The target is an inhibitor I9 domain-containing protein from the fungus Rhizoctonia solani, and the sequence used may be a single domain of it. Its site combines a hydrophobic stretch of strand and loop with charged loops near the C-terminus. The binder is an antibody Fv. All structures and changes in binding here come from computation, not experiment.

Target: MQASGRVPISRAGDSAIPGTYIVTLKPDCNLKSHLDSMKQTHQDATPSQFQVIHEFDILKGYQAKLGGPVLDHLTQRNDVKAIVEERRGTLDGIDALDGGY

Starting design: VH: EVKLVESGGGLVQPGGSLKLSCATSGFTFGDYNMYWVRQNSEKRLEWVAFISSSGGSIFYADIVKGRFTISRDNAKNTLYLQMSRLKSEDTAMYYCTRAVNELGKSYPGRGYLADWGQGTLVTVSA VL: DIQMTQTTSSLSASLGDRVTISCRASQDVVIFLNWYQQKPDGTVKLLIFYDYILQSGVPSRFSGSGSGTDYSLTISNLEQEDIATYFCQQNLNLPITFGGGTKLEIL

Predicted starting complex, target first:
């Protein structure tokens, strides 16, 4: 029995981009240490199971392809604040070359 | 110091037109996405329009599509909103806002509204 | 569209109080939740972005917290200049949307 041990995964429903997630860490945690730990633990994962797409510049978080045991492991980590299924939106269609800071 | 100064508001009859301007200074205007946001008489804030830093991507709130045109002149550091076929529900204080995206250029579209102008009032009344 | 709800439209408190302003989203906005202060003269400024990060120049008595659909702005040690209306806003999806505001008055 785990009263508060798992981080829920926020699903995007019909707007979802399946397999792609945003992961954020608690404010007092270190992103580099988190990612180093994840890469070490899951060094045999396929790209569809674990592939960091973008690390955020100021926020402790990242966008990644996640699946299977990697996603399940993230739900159990003490340093994870939120796990959110990525979603389509009108701004998500902006080309990176066209976007500003 | 970032400055955003709106102008061009005024009293207009239904069906009329106005063009709003937002003069900017204190930052590299062409590097930033920009928004128009309005506040109605009930004090509700509503997004109106978005334009990307280059002007290559433009999005509108559904309630203004086909009637409003957002544009920018990066050489003049100025943002514009051309409003046409104005209705009474368009009566609002119109704010120019600078979006900042600290997540980085490779994750566009998630900017927050870091800087706001003082607003310019548009009143649509018969 | 994501609807933002601030059920408390007006709030009164005393100088030095700790005040908490609530905001609820119709769906999970993760960390894409921001807070703005509008002074009585109409001036709007950003207080907090991405849930909990203080904008430069904002006093440390302001803090943000929350997750999922439920978010809060907390003002500790309330001061006279904190008389304002406070708005939450999500920037996960277009249209970006704002809560209806919570007007704070000091007794």
């Amino acid at each position: 029995m785990q009263a508060s041990g798992r981080v829920p995964i926020s699903r995007a429903g019909d707007s979802a981009i399946p397999g792609t997630y945003i992961v954020t860490l608690k404010p007092d945690c270190n992103l580099k240490s988190h990612l180093d730990s994840m890469k070490q633990t899951h060094q045999d994962a396929t790209p569809s199971q674990f592939q960091v797409i973008h690390e955020f510049d100021i926020l402790k978080g990242y966008q990644a392809k996640l699946g299977g045991p990697v996603l399940d492991h993230l739900t159990q980590r003490n340093d994870v604040k939120a796990i959110v299924e990525e979603r389509r939106g009108t701004l998500d269609g902006i080309d990176a070359l066209d976007g500003g800071y | 110091e970032v400055k955003l100064v709106e102008s061009g508001g005024g009293l207009v009859q239904p069906g009329g037109s106005l063009k709003l301007s937002c003069a900017t200074s204190g930052f590299t205007f062409g590097d930033y996405n920009m928004y128009w946001v309005r506040q109605n008489s009930e004090k509700r804030l509503e997004w109106v329009a978005f334009i990307s830093s280059s002007g290559g991507s433009i999005f509108y709130a559904d309630i203004v599509k086909g009637r409003f045109t957002i544009s920018r002149d990066n050489a003049k550091n100025t943002l514009y909103l051309q409003m046409s076929r104005l209705k009474s529900e368009d009566t609002a204080m119109y704010y120019c806002t600078r979006a900042v995206n600290e997540l980085g250029k490779s994750y566009p579209g998630r900017g927050y509204l870091a800087d706001w102008g003082q607003g310019t009032l548009v009143t649509v009344s018969a | 569209d994501i609807q933002m709800t601030q059920t408390t439209s007006s709030l009164s408190a005393s100088l030095g109080d700790r005040v908490t302003i609530s905001c609820r989203a119709s769906q999970d906005v993760v960390i894409f939740l921001n807070w703005y202060q509008q002074k009585p003269d109409g001036t709007v400024k950003l207080l907090i972005f991405y849930d909990y990060i203080l904008q430069s120049g904002v006093p440390s008595r302001f803090s943000g917290s929350g997750s999922g659909t439920d978010y809060s702005l907390t003002i500790s040690n309330l001061e006279q200049e904190d008389i304002a209306t406070y708005f939450c806003q999500q920037n996960l999806n277009l249209p970006i949307t704002f809560g209806g505001g919570t007007k704070l008055e000091i007794l």

Numbering runs sequentially along each chain, not by an antibody scheme. Antibody residues are marked heavy or light, and unmarked residues are the target's. At the start, the light chain covers Ile58, Leu59, Lys81 and Val84, while the heavy chain reaches Phe56 and the stretch from Thr90 to Tyr101. This design is the first running best.

The first design combines heavy Glu102Val, Leu103Phe, Tyr107Leu and Pro108Val, all in CDR-H3, and seems to do nothing to predicted binding. As the pose shifts, heavy Phe103 adds Ile22 and Leu59 to the existing Phe56 contact. The other new side chains only graze the target, where their predecessors lay against Ile58, His54, Gln63 and Ile94. Gains and losses may cancel, and the set is dropped.

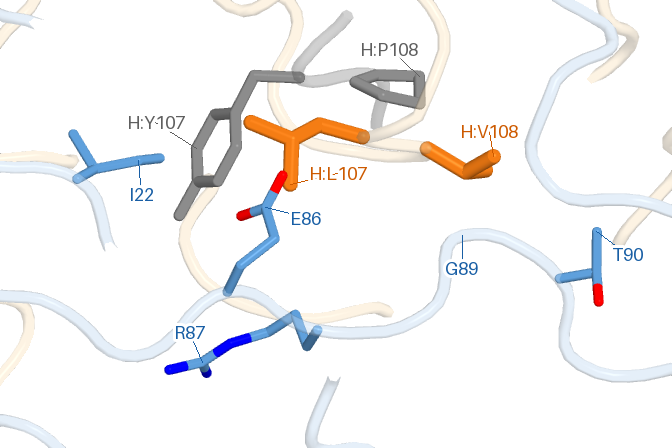
Heavy Tyr107Leu and Pro108Val near Glu86, Arg87 and Gly89, with old side chains gray, new ones orange and target residues blue. The close-ups each come from a single predicted structure, whose polar contacts are dashed; the text counts only contacts that most of the models share.

Light Leu94Ile, in CDR-L3, is probably indistinguishable from the running best in predicted binding. Isoleucine keeps leucine's contact with Leu91 and also reaches Thr90. The two isomers appear to serve equally well, so the starting design stays.

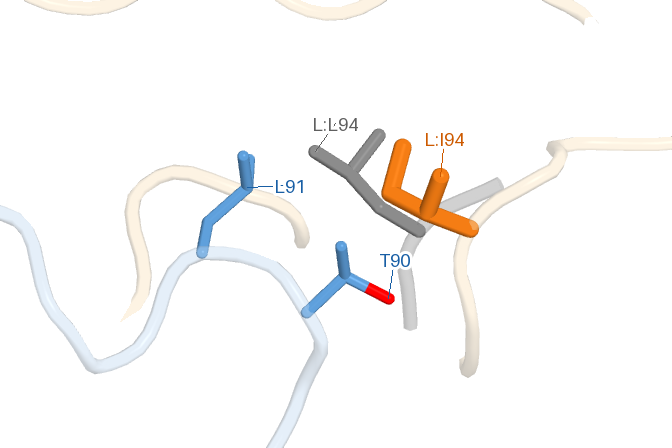
Light Leu94Ile beside Thr90 and Leu91.

Next come heavy Phe59His, Lys105Leu and Gly109Ile with light Phe49Ile, which on this prediction would make binding no different. In a shifted pose, heavy His59 in CDR-H2 keeps Leu91 but loses Thr90 and Ile94, and heavy Leu105 gives up the lysine's contact with Gly99. Heavy position 109 still only brushes Leu91, and light framework position 49 still meets Ile58. The lost contacts may contribute little, but the set is not kept.

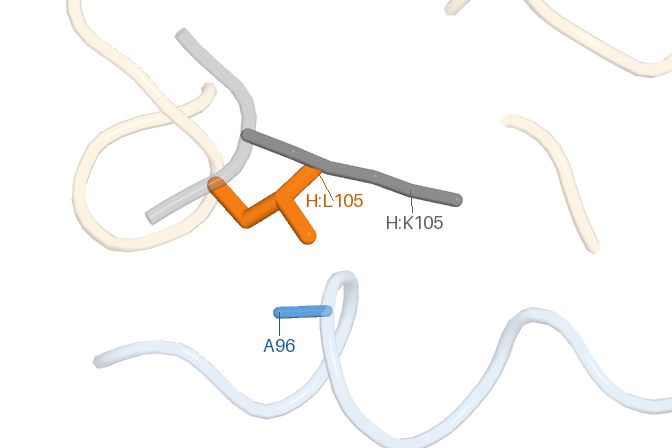
Heavy Lys105Leu near Ala96, with the old binder laid onto the new pose.

The binder bearing heavy Leu103Phe alone is predicted to engage the target about as tightly as the running best does. The ring retains Phe56 and adds Ile22, while elsewhere heavy Phe59 gains Asp92 and heavy Phe50 loses Ile94. This hydrophobic patch seems to accept a larger side chain without rewarding it, and leucine stays.

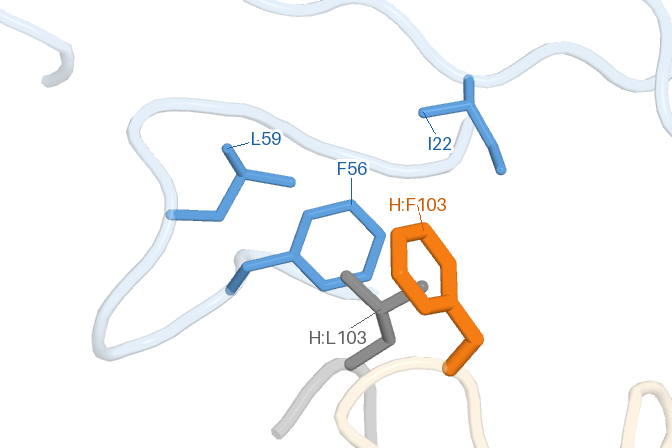
Heavy Leu103Phe with Ile22, Phe56 and Leu59.

A variant with heavy Tyr107Arg, Gly109Thr and Arg110Tyr plus light Leu94Ile is built from the running best, and it is the stronger predicted binder. Heavy Arg107 trades the tyrosine's packing on His54 and Gln63 for a salt bridge to Glu86. Heavy Tyr110 gives up the arginine's salt bridge to Asp92, instead lying against Ile22 and Arg87 and hydrogen-bonding to the latter. Heavy Thr109 has no stable contact, and light Ile94 meets Thr90 in place of Leu91.

The pose moves too: heavy Asp31 leaves Tyr101, while heavy Glu102 gains Phe56 and a hydrogen bond to the Asp57 backbone, despite the nearby like charge. A better match to the adjacent, oppositely charged Glu86 and Arg87 is a plausible reason for the gain, though no single substitution can take the credit. All four go forward in the new running best.

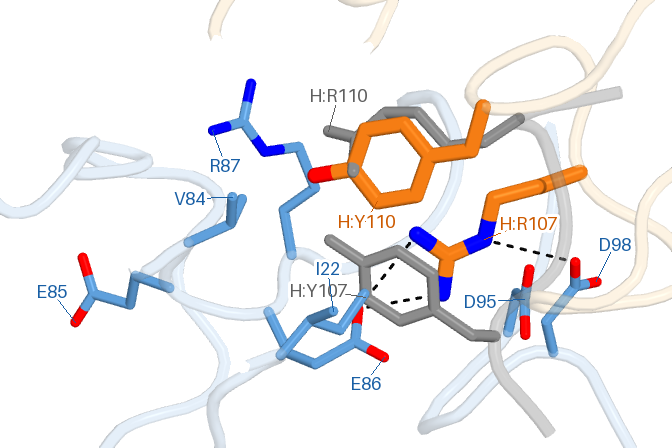
Heavy Tyr107Arg and Arg110Tyr near Ile22, Glu86 and Arg87, with the old binder laid onto the new pose.

With heavy Leu103Phe on this new background, predicted recognition of the target is essentially unchanged. Leucine here already touches Ile22, Phe56 and Leu59, and phenylalanine covers the same residues in a shifted pose. The extra bulk finds no new partner and is not adopted.

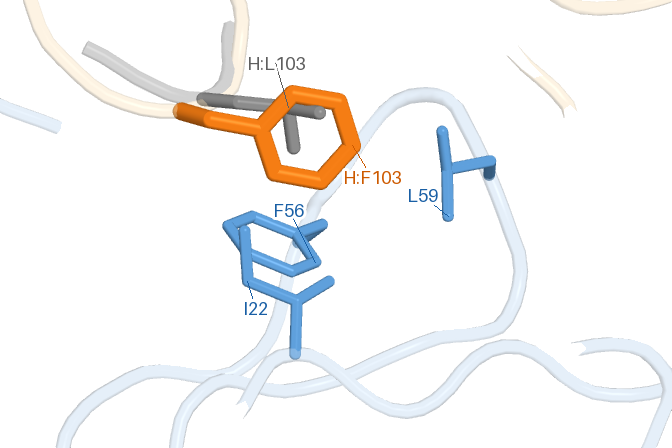
Heavy Leu103Phe against Ile22, Phe56 and Leu59.

The heavy Phe59Leu substitution seems to make no difference to computed binding. The phenylalanine rests on Thr90, whereas leucine has no lasting contact with the target. That suggests this part of CDR-H2 is peripheral, and the running best stands.

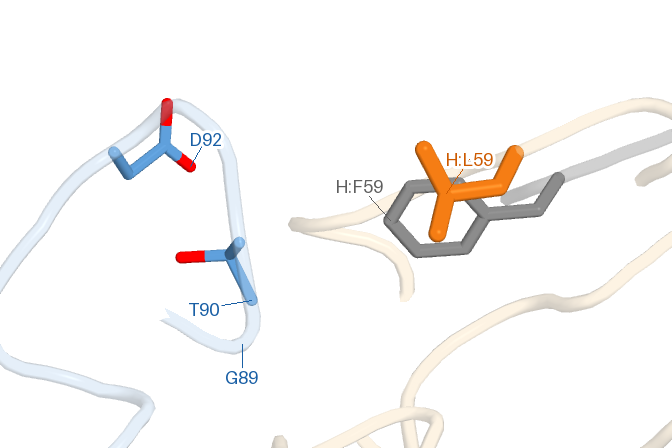
Heavy Phe59Leu near Gly89, Thr90 and Asp92.

Heavy Leu103Gly probably binds more loosely than the running best, by this prediction. Without a side chain, the position no longer covers Ile22, Phe56 and Leu59, and only skims His54 and Phe56. The pose shifts, heavy Tyr110 loses Arg87 and light Ile53 loses Leu59, which new light-chain contacts with those same residues apparently fail to offset. Since leucine and phenylalanine perform alike, the patch seems to need hydrophobic bulk more than one exact shape. Leucine is retained.

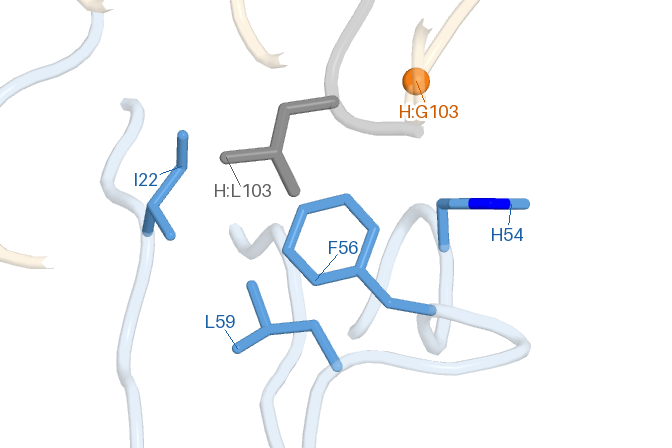
Heavy Leu103Gly with Ile22, His54, Phe56 and Leu59.

On this prediction, heavy Pro108Ile would make binding stronger. The proline hardly reaches Thr90, while isoleucine packs against Gly89 and Asp92. In the adjusted pose, heavy Glu102 also moves away from the like charge of Asp57, though heavy Leu103 loses Ile22. The gain may come from the longer side chain, from freeing the CDR-H3 backbone of proline's constraint, or from both. This design becomes the running best.

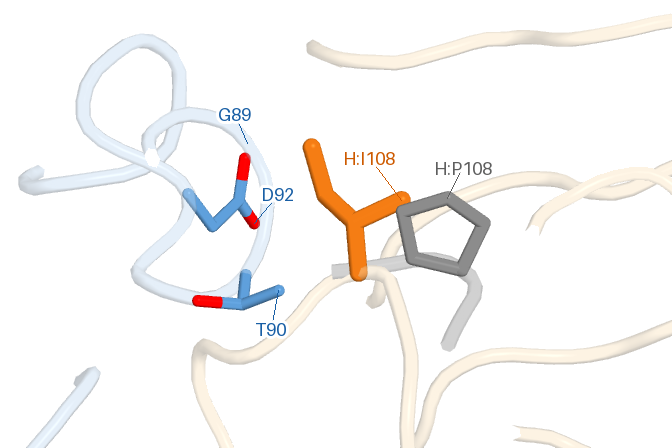
Heavy Pro108Ile beside Gly89, Thr90 and Asp92.

The binder bearing light Leu92Tyr, in CDR-L3, is expected to engage the target more tightly than the running best does. Leucine makes only glancing contact with Arg87, whereas tyrosine packs against it and adds a hydrogen bond through its own backbone. An aromatic face suits arginine's long, flat-ended side chain, which may explain the improvement. In CDR-L2, light Asp51 also gains packing on Lys81, and light Tyr52 a hydrogen bond to the Leu25 backbone. The substitution is carried forward.

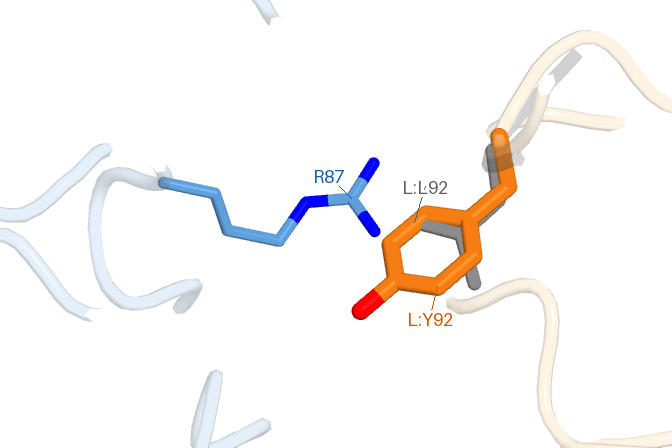
Light Leu92Tyr beside Arg87.

The next variant adds heavy Glu102Phe and Tyr110Leu with light Tyr52Asp and Tyr92Leu to the running best, and it is by far the weaker predicted binder. Heavy Phe102 still packs around Phe56 and Ile58 but cannot make the glutamate's hydrogen bonds to the Asp57 and Ile58 backbone. Heavy Leu110 and light Leu92 both lose their hydrogen bonds to Arg87. Light Asp52 forms a salt bridge with Lys81 but forfeits the Leu25 hydrogen bond and the Pro27 contact. The pose shifts, and the combined loss of hydrogen bonds is a likely cause of the decline. None of these substitutions is kept.

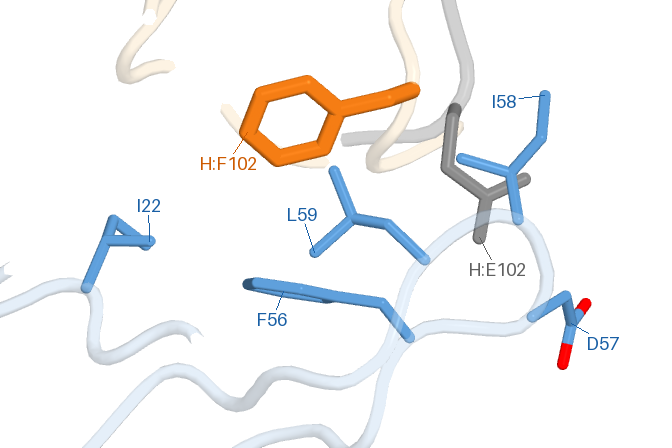
Heavy Glu102Phe near Phe56, Asp57, Ile58 and Leu59.

In the variant with light Tyr50Arg, Asp51Glu, Tyr52Leu and Asn93His, predicted recognition of the target is far poorer. No reliable pose emerges, so the new contacts are unknown. In the running best, light Tyr50 covers Leu59, light Asp51 pairs with Lys81, light Tyr52 engages Leu25, Pro27 and Lys81, and light Asn93 hydrogen-bonds to Arg87. Changing so much of CDR-L2 at once may remove an anchor, but the fault cannot be placed on one substitution, and the set is discarded.

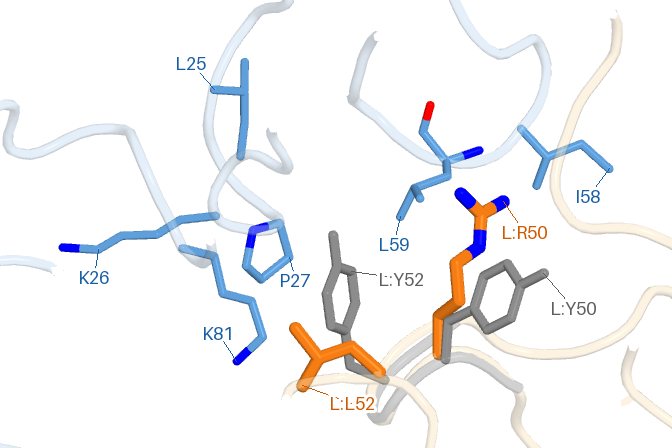
Light Tyr50Arg and Tyr52Leu laid onto the earlier pose, near Pro27, Leu59 and Lys81.

The light Ile53Phe substitution, also in CDR-L2, seems to hurt predicted binding. Both side chains lie against Leu59, but with phenylalanine light Ile31 loses that residue, while heavy Leu103 gains it along with Ile22. The ring may crowd its neighbors, although the contacts do not clearly explain the result. Isoleucine stays.

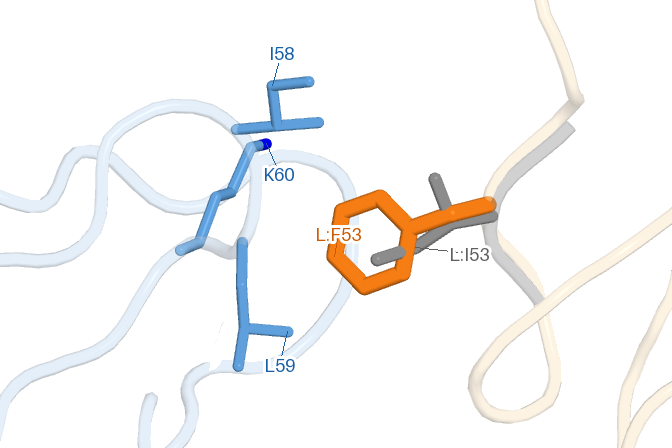
Light Ile53Phe near Ile58, Leu59 and Lys60.

Heavy Gly104Ser and Thr109Ile with light Phe32Gly and Tyr50Pro give a design that is probably far looser than the running best, as modelled. In a shifted pose, heavy Ser104 hydrogen-bonds to Glu86 and heavy Ile109 reaches Ile22, Phe56 and Leu59, where the old residues hardly met the target. However, light Gly32 loses the CDR-L1 ring's contact with Val84, heavy Leu103 leaves Phe56, and heavy Ser52 and Ser57 lose their hydrogen bonds to Asp92. Light Pro50 still touches Leu59, but glycine and proline may both disturb loop shape. The new contacts apparently cannot compensate, and the running best is unchanged.

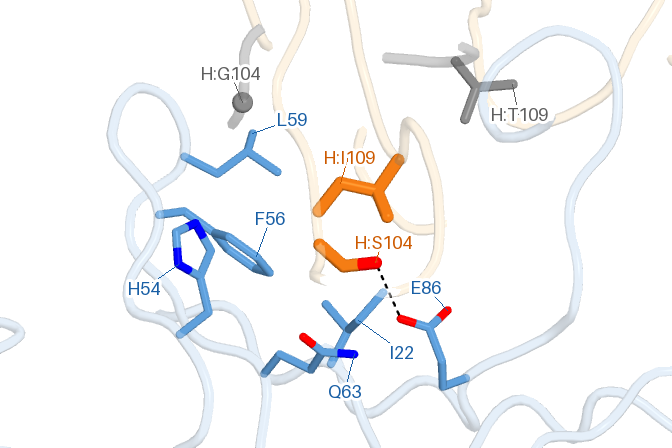
Heavy Gly104Ser and Thr109Ile near Ile22, Phe56, Leu59 and Glu86, with the old binder laid onto the new pose.

On this prediction, heavy Leu103Phe and Ile108Arg with light Phe32His and Tyr92Ser would make binding much weaker. The variant has no dependable pose. Heavy Leu103Phe was neutral alone in earlier backgrounds, so suspicion falls on the others. They put charged or polar side chains where heavy Ile108 now meets Leu91, light Phe32 meets Val84 and light Tyr92 meets Arg87. This set is also dropped.

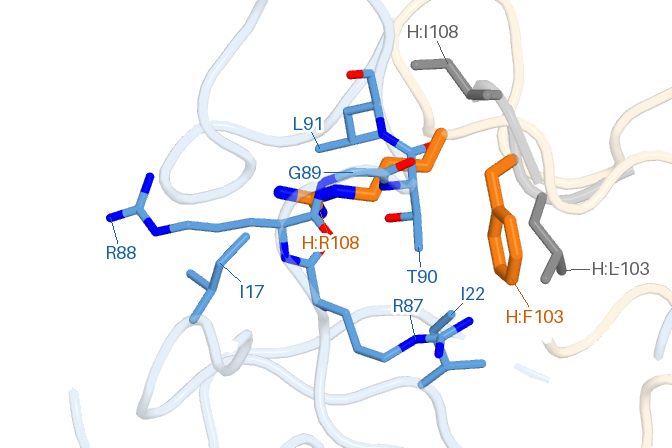
Heavy Leu103Phe and Ile108Arg laid onto the earlier pose, near Ile22, Arg87 and Leu91.

The best design overall carries heavy Tyr107Arg, Pro108Ile, Gly109Thr and Arg110Tyr with light Leu92Tyr and Leu94Ile. It is predicted to bind far better than the start, with a confidently modelled interface.

Final design: VH: EVKLVESGGGLVQPGGSLKLSCATSGFTFGDYNMYWVRQNSEKRLEWVAFISSSGGSIFYADIVKGRFTISRDNAKNTLYLQMSRLKSEDTAMYYCTRAVNELGKSRITYGYLADWGQGTLVTVSA VL: DIQMTQTTSSLSASLGDRVTISCRASQDVVIFLNWYQQKPDGTVKLLIFYDYILQSGVPSRFSGSGSGTDYSLTISNLEQEDIATYFCQQNYNIPITFGGGTKLEIL

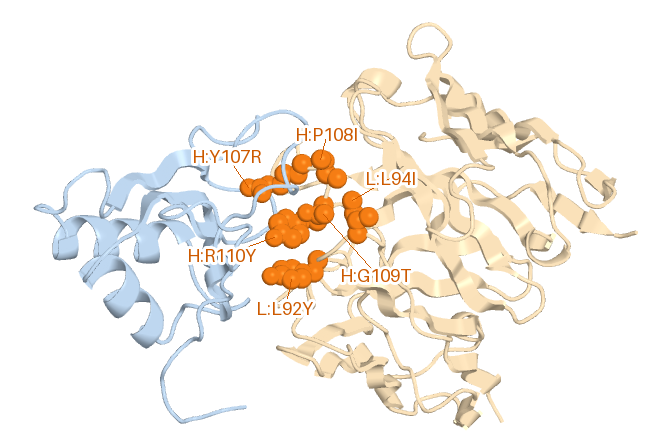
The final complex, with the target pale blue, the binder pale orange and side chains that differ from the start as orange spheres.

The predictions favor a binder that covers the hydrophobic surface of Phe56, Ile58 and Leu59 while engaging the loop from Glu86 to Asp92. Single substitutions support leucine or phenylalanine at heavy 103, isoleucine over proline at heavy 108, tyrosine against Arg87 at light 92, and isoleucine over phenylalanine at light 53.

Grouped substitutions give less certain support to heavy Arg107 opposite Glu86, heavy Tyr110 at Arg87 and heavy Glu102 as a hydrogen-bond partner for the target backbone. The same holds for light Phe32 on Val84 and the light Tyr50, Asp51 and Tyr52 cluster around Leu59 and Lys81. Heavy 59 and light 94 appear tolerant of the changes tried. The predictions argue against stripping the side chain from heavy 103, trading away the hydrogen bonds to Arg87 and the target backbone, or replacing several light-chain aromatics at once.